# An antibody Fv against ThiS

The binder covers a surface of the thiamine biosynthesis protein ThiS, from Planctomycetota, where the end of a helix and the loop after it lie beside several strands. Two glutamates sit there next to a patch of hydrophobic side chains.

Target sequence: MLEVTINGATHSFADGTTIGQMLETLELPGEGVAVEVNRNIVPRRSHGEALLGDGDEVEIVTFVGGG

Starting design: VH: QVQLQQSGPRLVRPSQTLSLTCAISGDSVSHEFLTWSWIRQSPSRGLEWLGRTFPFANIENKYAVSVESRITVNPDTSRNQFTLQLNSVTPEDTALYYCARQTLREELKGAFDYWGQGTLVTVSS VL: QSALTQPASVSGSPGQSITISCTGTSSDIGGGKHVHWYQQHPDKAPKVLLYEDSKRASGVSSRFSGSKSGNTASLTISGLQAEDQADYHCQSRTDDNRLVFGGGTKLTVL

A model of the two together, with the target as the first chain:
Amino acid sequence: MLEVTINGATHSFADGTTIGQMLETLELPGEGVAVEVNRNIVPRRSHGEALLGDGDEVEIVTFVGGG
Amino acid sequence: QVQLQQSGPRLVRPSQTLSLTCAISGDSVSHEFLTWSWIRQSPSRGLEWLGRTFPFANIENKYAVSVESRITVNPDTSRNQFTLQLNSVTPEDTALYYCARQTLREELKGAFDYWGQGTLVTVSS
Amino acid sequence: QSALTQPASVSGSPGQSITISCTGTSSDIGGGKHVHWYQQHPDKAPKVLLYEDSKRASGVSSRFSGSKSGNTASLTISGLQAEDQADYHCQSRTDDNRLVFGGGTKLTVL
């Protein structure tokens, strides 16, 4: 199990969880969001492959009118 | 302690708009990773999810297909509440209406963990 | 929009085990979406029993367990007690991000 901080709140995920799977778990759309991990933007095209790491600090920003 | 308190009419005439309010205490409608839904229950249909709002994410609401042309769910941060408007009601909209909080946080993730007391709404002439 | 399918009623005797099924499609349960279970006593709002397929809410007895395979989730109640007599609802999410409940199952303890 990985433990990460997302927008200041702790969440747990299975080892090997991708950014896309994290968004799915939070029931957020894949479009209309920007994701930073440890202050680095993760491009949307990488969400399906980029992995969460234990102790990662994640920021999710949603855009106005996104959906 | 989080509490959801419902208010609104118990009798609505066919073709009118059903309006219900869910006031929240012990929490904020805009807190991260919480969503707010209206759910109704009838003997013939059981529990039926109608729609939810994501105030923390500013995402367009999703609604059940059966009501999507007639429904609006609105958060109101200033009053710490959210509302249901269901237009053009018919007797088939008679049901016990609940508001409910869905948590996307770690504990109880994905589940509706707090429910209002329920409002029985009858649609009749 | 598809509803999840549950048996309308099940019954069992005190001390026995029963299982309540919840069947969806490839667009919800079969697509890997989680299932949550709620217990509802008469004249009460539903209360979360299990979440994420098999995790018990705080204070829920280990007599309640959940599993999921393919398109079907199952709630098993062992050591039936009179207080278990209630309605049980499953709930999931569809791949278009809508939420869906099962039709509900009335459990009678005889």

Residues are numbered sequentially along each chain, not by an antibody scheme. All structures here are computed, and every verdict on binding comes from a predicted score rather than a measurement. Each mutant is made from, and compared with, the best design so far, called the working design.

## The heavy-chain loops and their surroundings

What does heavy-chain E60P + light-chain D95S do?

Prediction: The mutant is superior by the score and becomes the working design. Neither position, in CDR-H2 and CDR-L3 respectively, holds a lasting contact before or after, so the effect is probably indirect and cannot be assigned to either edit. Heavy-chain F54 gains packing against target L28, and heavy-chain F56 a backbone hydrogen bond to target T62. Meanwhile, heavy-chain L104 leaves target L26, and light-chain N97 releases the backbone of target E27.

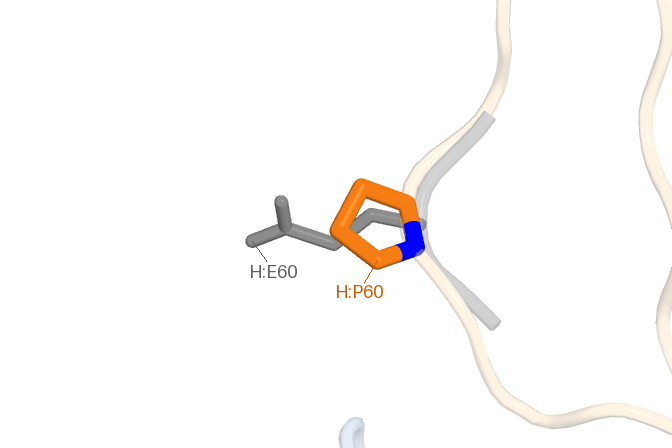
Heavy-chain E60P, with the old side chain gray and the new one orange; target residues, blue in close-ups, are too distant to appear. Each close-up shows one of several predicted models, with close polar atoms joined by dashes; only those that persist from model to model count as bonds in the text.

How does heavy-chain R52Y + R105Q fare?

Prediction: The pair is expected to impair binding severely. In the working design, R52 of CDR-H2 forms a salt bridge with target E27, while R105 of CDR-H3 only grazes target H11. The mutant cannot be placed reliably on the target. Losing the salt bridge is the likelier cause, though the edits are not tested separately.

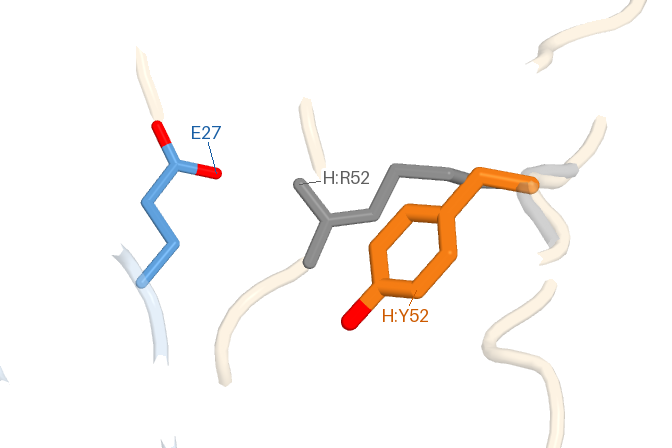
Heavy-chain R52Y, laid onto the working design's pose, beside target E27.

What follows from heavy-chain K109R?

Prediction: This edit is predicted to boost binding greatly, and it is carried forward. The CDR-H3 lysine rests against target T25. Arginine keeps that contact and adds hydrogen bonds to target H11 and the backbone of target S12, while heavy-chain L104 regains target L26. The longer side chain, with several hydrogen-bond donors, plausibly lets one residue hold both helix and strand.

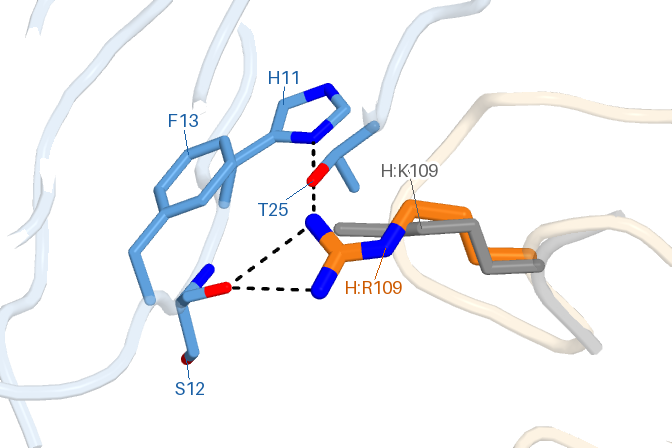
Heavy-chain K109R with target H11, S12, F13 and T25.

## The light chain at the end of the helix

What happens with light-chain R93Y?

Prediction: By the score, the mutant is far inferior. This CDR-L3 arginine forms salt bridges with target E24 and E27, hydrogen-bonds to the backbone of the first and lies against the second. With tyrosine, no dependable binding arrangement emerges, presumably because a neutral ring cannot pair with two carboxylates.

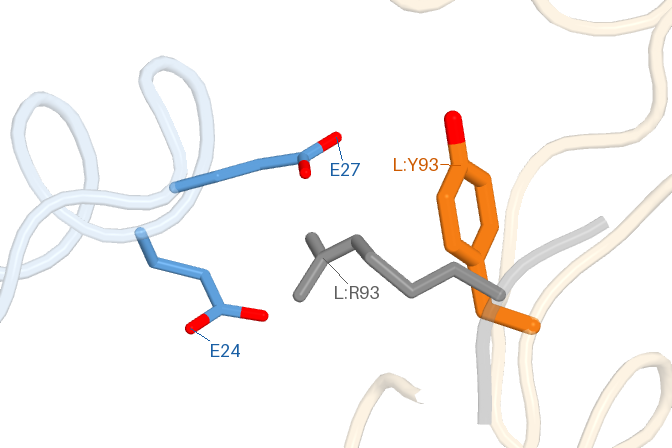
Light-chain R93Y, laid onto the working design's pose, with target E24 and E27.

And light-chain K33G?

Prediction: Modelled binding diminishes sharply. Glycine removes the CDR-L1 side chain that forms a salt bridge with target E24, and the binder's placement becomes uncertain. That glutamate appears to need this lysine as well as light-chain R93.

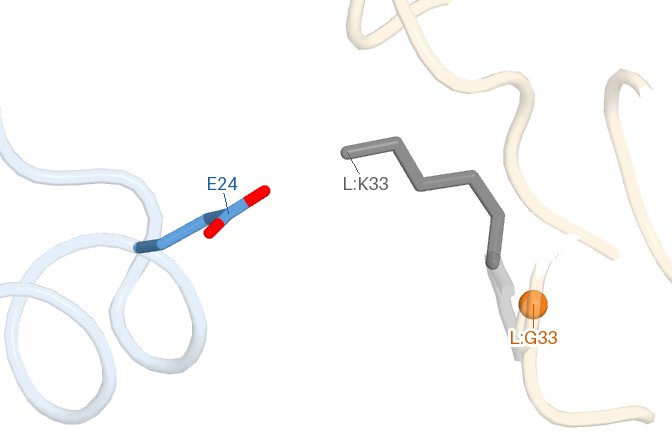
Light-chain K33G beside target E24.

## CDR-H1 and CDR-H2 against the strands

What is the effect of heavy-chain F33Q?

Prediction: The edit is predicted to be strongly deleterious. The CDR-H1 phenylalanine sits against target I6 and N7, and the glutamine mutant has no trustworthy pose. A flexible, polar amide is probably a poor substitute for a flat, nonpolar ring here.

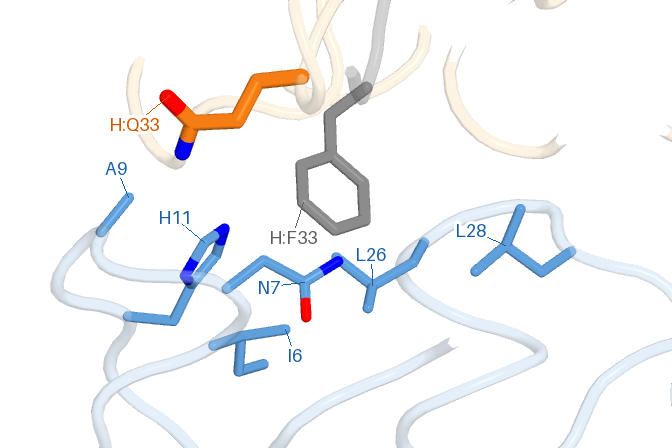
Heavy-chain F33Q among target I6, N7, A9, H11, L26 and L28.

How does heavy-chain A57H compare?

Prediction: It is inferior by the score. The CDR-H2 alanine only brushes target L28, P29 and T62. Histidine packs against that threonine, and heavy-chain F33 picks up target A9, but two hydrogen bonds disappear: heavy-chain F56 to target T62, and heavy-chain N58 to the backbone of target F63. The larger side chain may push the loop out of position.

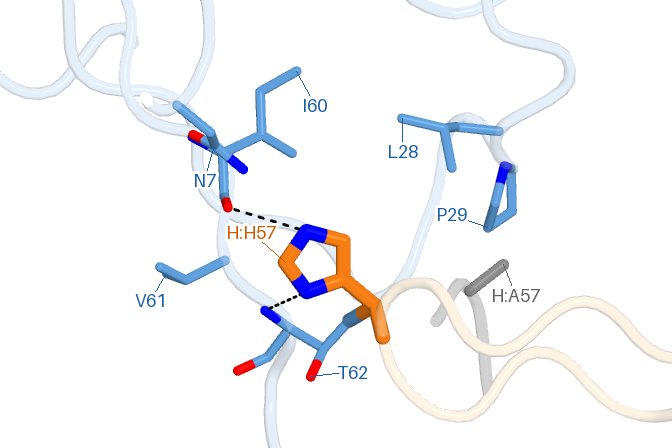
Heavy-chain A57H with nearby target residues, including L28, P29 and T62.

What about heavy-chain F33Q + F56M?

Prediction: Together the edits are expected to impair binding. The pose shifts, and heavy-chain position 33 trades target I6 and N7 for A9, H11 and the T10 backbone. The methionine keeps target L28 and adds L26, but loses the backbone bond to T62. Heavy-chain N58 and E106 also lose their contacts, and gains elsewhere do not seem to compensate. The setback is smaller than with F33Q alone, perhaps because flexible methionine accommodates the shifted fit.

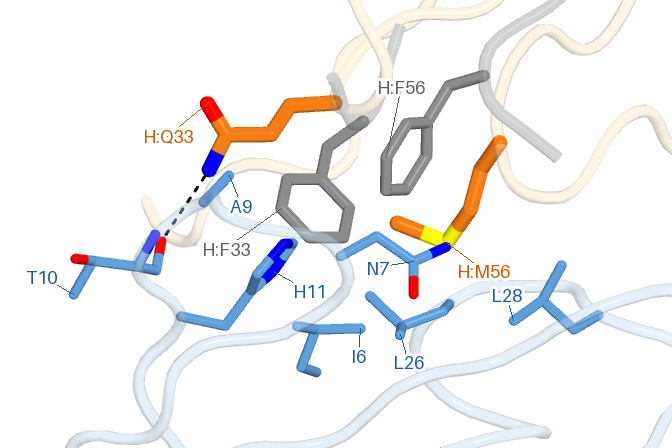
Heavy-chain F33Q + F56M, with the old binder laid onto the new pose, near target I6, N7, A9, T10, H11, L26 and L28.

## The CDR3 loops and their neighbours

What does heavy-chain Q102H do?

Prediction: The edit is predicted to be roughly neutral, and the working design keeps glutamine. That CDR-H3 residue hydrogen-bonds to target E27, whereas histidine hardly reaches it. The bond seems dispensable, possibly because two binder arginines already engage this glutamate.

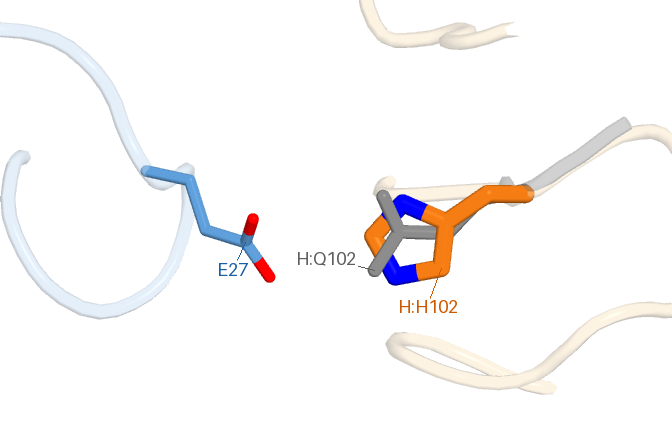
Heavy-chain Q102H beside target E27.

Where does heavy-chain F56V + light-chain R93K stand?

Prediction: It is far inferior by the score. Valine gives up the ring's packing against target L28 and the backbone bond to target T62. Lysine keeps the salt bridge to target E27 and the bond to the backbone of target E24, but not the second salt bridge. Heavy-chain F33 and Q102 also let go of target I6 and E27, respectively. Both hydrophobic and charged contacts suffer, so either edit could be responsible.

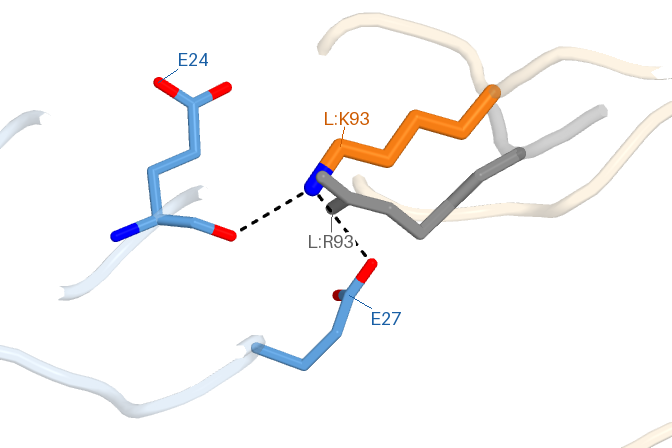
Light-chain R93K with target E24 and E27.

What comes of heavy-chain L104V?

Prediction: Computed binding is greatly diminished. The CDR-H3 leucine nestles against target L26 and E27, and with valine the complex cannot be modelled confidently. Valine is also hydrophobic, but it is shorter and branches next to the backbone, which suggests that reach and shape matter here.

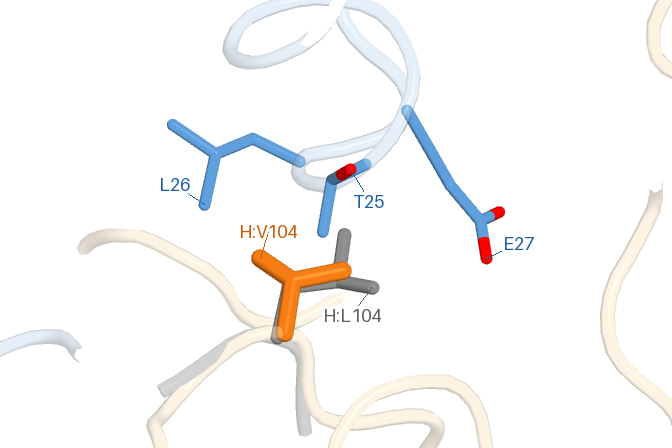
Heavy-chain L104V with target T25, L26 and E27.

How does heavy-chain S30N + R105G turn out?

Prediction: The combination is predicted to be deleterious. Position 30 in CDR-H1 makes no stable contact with either side chain, and position 105 only skims target H11 before and after. The contacts do not explain this result.

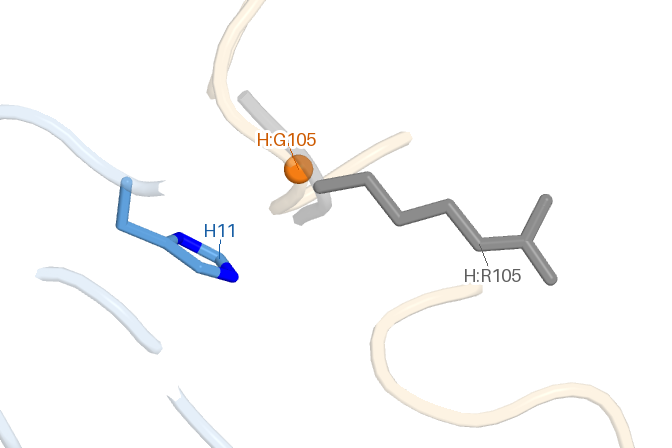
Heavy-chain R105G beside target H11.

## The acidic pair and the hydrophobic patch

What happens with light-chain K33E?

Prediction: The edit is expected to impair binding heavily. A negative charge replaces the lysine that pairs with target E24, and no reliable pose results. Repulsion may contribute, but glycine also fares badly here, so losing the salt bridge may be enough.

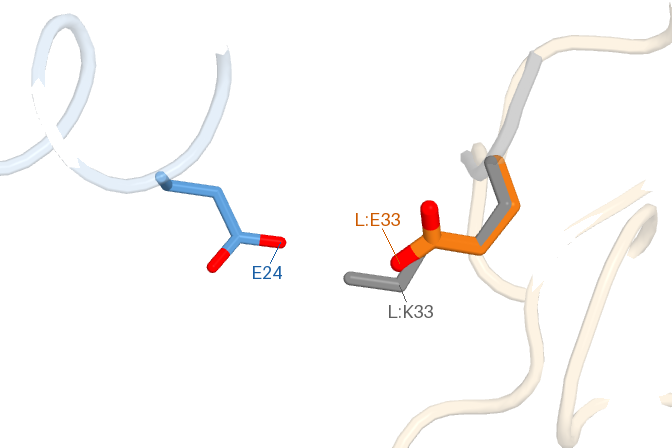
Light-chain K33E, laid onto the working design's pose, beside target E24.

What is the result of heavy-chain F33Q + F56Q?

Prediction: The score rates this mutant far inferior. In a shifted pose, heavy-chain Q33 lies against target H11 instead of I6 and N7, while heavy-chain Q56 has only glancing contact with target N7 and L28. Heavy-chain N58 and E106 again lose their partners. The milder result of F33Q + F56M suggests that position 56 prefers a nonpolar side chain to a polar one of similar length.

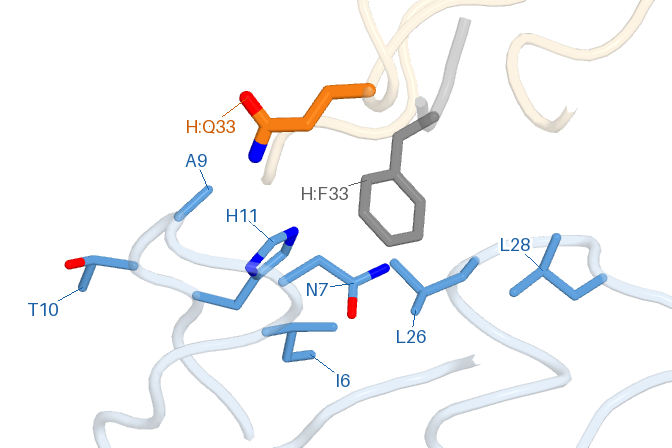
Heavy-chain F33Q with surrounding target residues, including I6, N7 and H11.

And light-chain R93N?

Prediction: This edit is predicted to be highly deleterious. Short, neutral asparagine cannot reproduce arginine's salt bridges to target E24 and E27, and the binder finds no convincing placement. As with tyrosine, the missing charge is a likely reason.

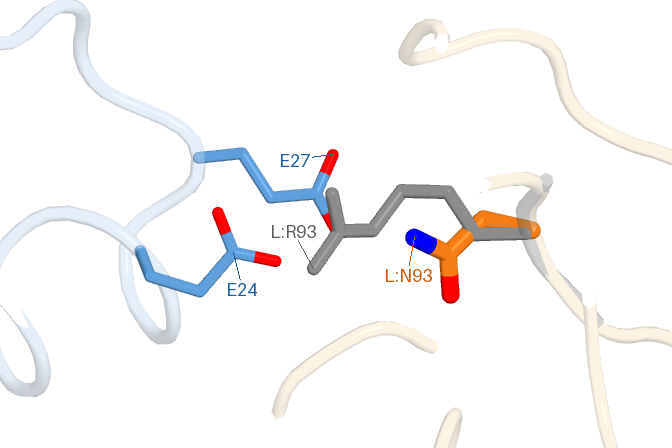
Light-chain R93N, laid onto the working design's pose, with target E24 and E27.

How does heavy-chain R52N + light-chain R93K fare?

Prediction: The pair is predicted to diminish binding steeply. Asparagine loses the salt bridge to target E27, while lysine retains only its own bridge to that residue. Light-chain K33 also parts from target E24, and heavy-chain N58 and Q102 lose their hydrogen bonds. The charged network seems to unravel, though neither edit can be blamed alone.

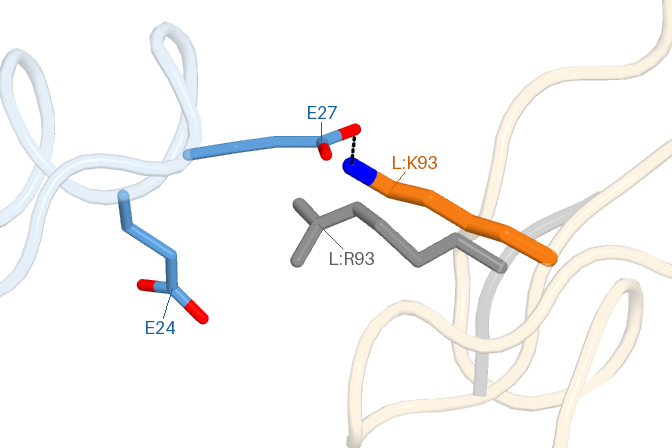
Light-chain R93K near target E24 and E27.

## The whole interface

The best design overall carries heavy-chain E60P + K109R and light-chain D95S. It is far superior to the start by the score, and its interface is predicted with confidence.

Final design: VH: QVQLQQSGPRLVRPSQTLSLTCAISGDSVSHEFLTWSWIRQSPSRGLEWLGRTFPFANIPNKYAVSVESRITVNPDTSRNQFTLQLNSVTPEDTALYYCARQTLREELRGAFDYWGQGTLVTVSS VL: QSALTQPASVSGSPGQSITISCTGTSSDIGGGKHVHWYQQHPDKAPKVLLYEDSKRASGVSSRFSGSKSGNTASLTISGLQAEDQADYHCQSRTSDNRLVFGGGTKLTVL

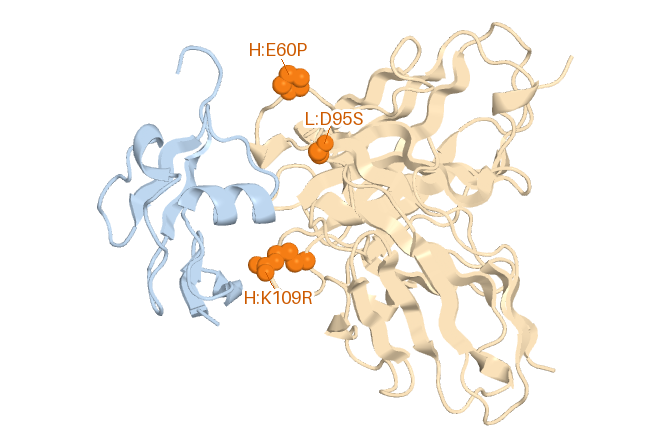
The final complex, with the target pale blue, the binder pale orange and the side chains that differ from the start as orange spheres.

What does this target want from a binder?

The predictions favor positive side chains around target E24 and E27: lysine at light-chain 33, arginine at heavy-chain 52, and arginine at light-chain 93 to span both glutamates. At heavy-chain 109 they prefer arginine to lysine, linking target T25 to H11 and S12.

They also favor sizeable nonpolar residues alongside, with heavy-chain F33 on target I6 and N7, heavy-chain F56 on target L28, and heavy-chain L104 on target L26 and E27. Heavy-chain 57 does better with small alanine than with histidine, while heavy-chain 102 accepts glutamine or histidine. The changes to avoid, by these predictions, are removing or reversing the charges that face the glutamates, shortening the hydrophobic side chains or making them polar, and crowding CDR-H2 where it meets target T62 and F63.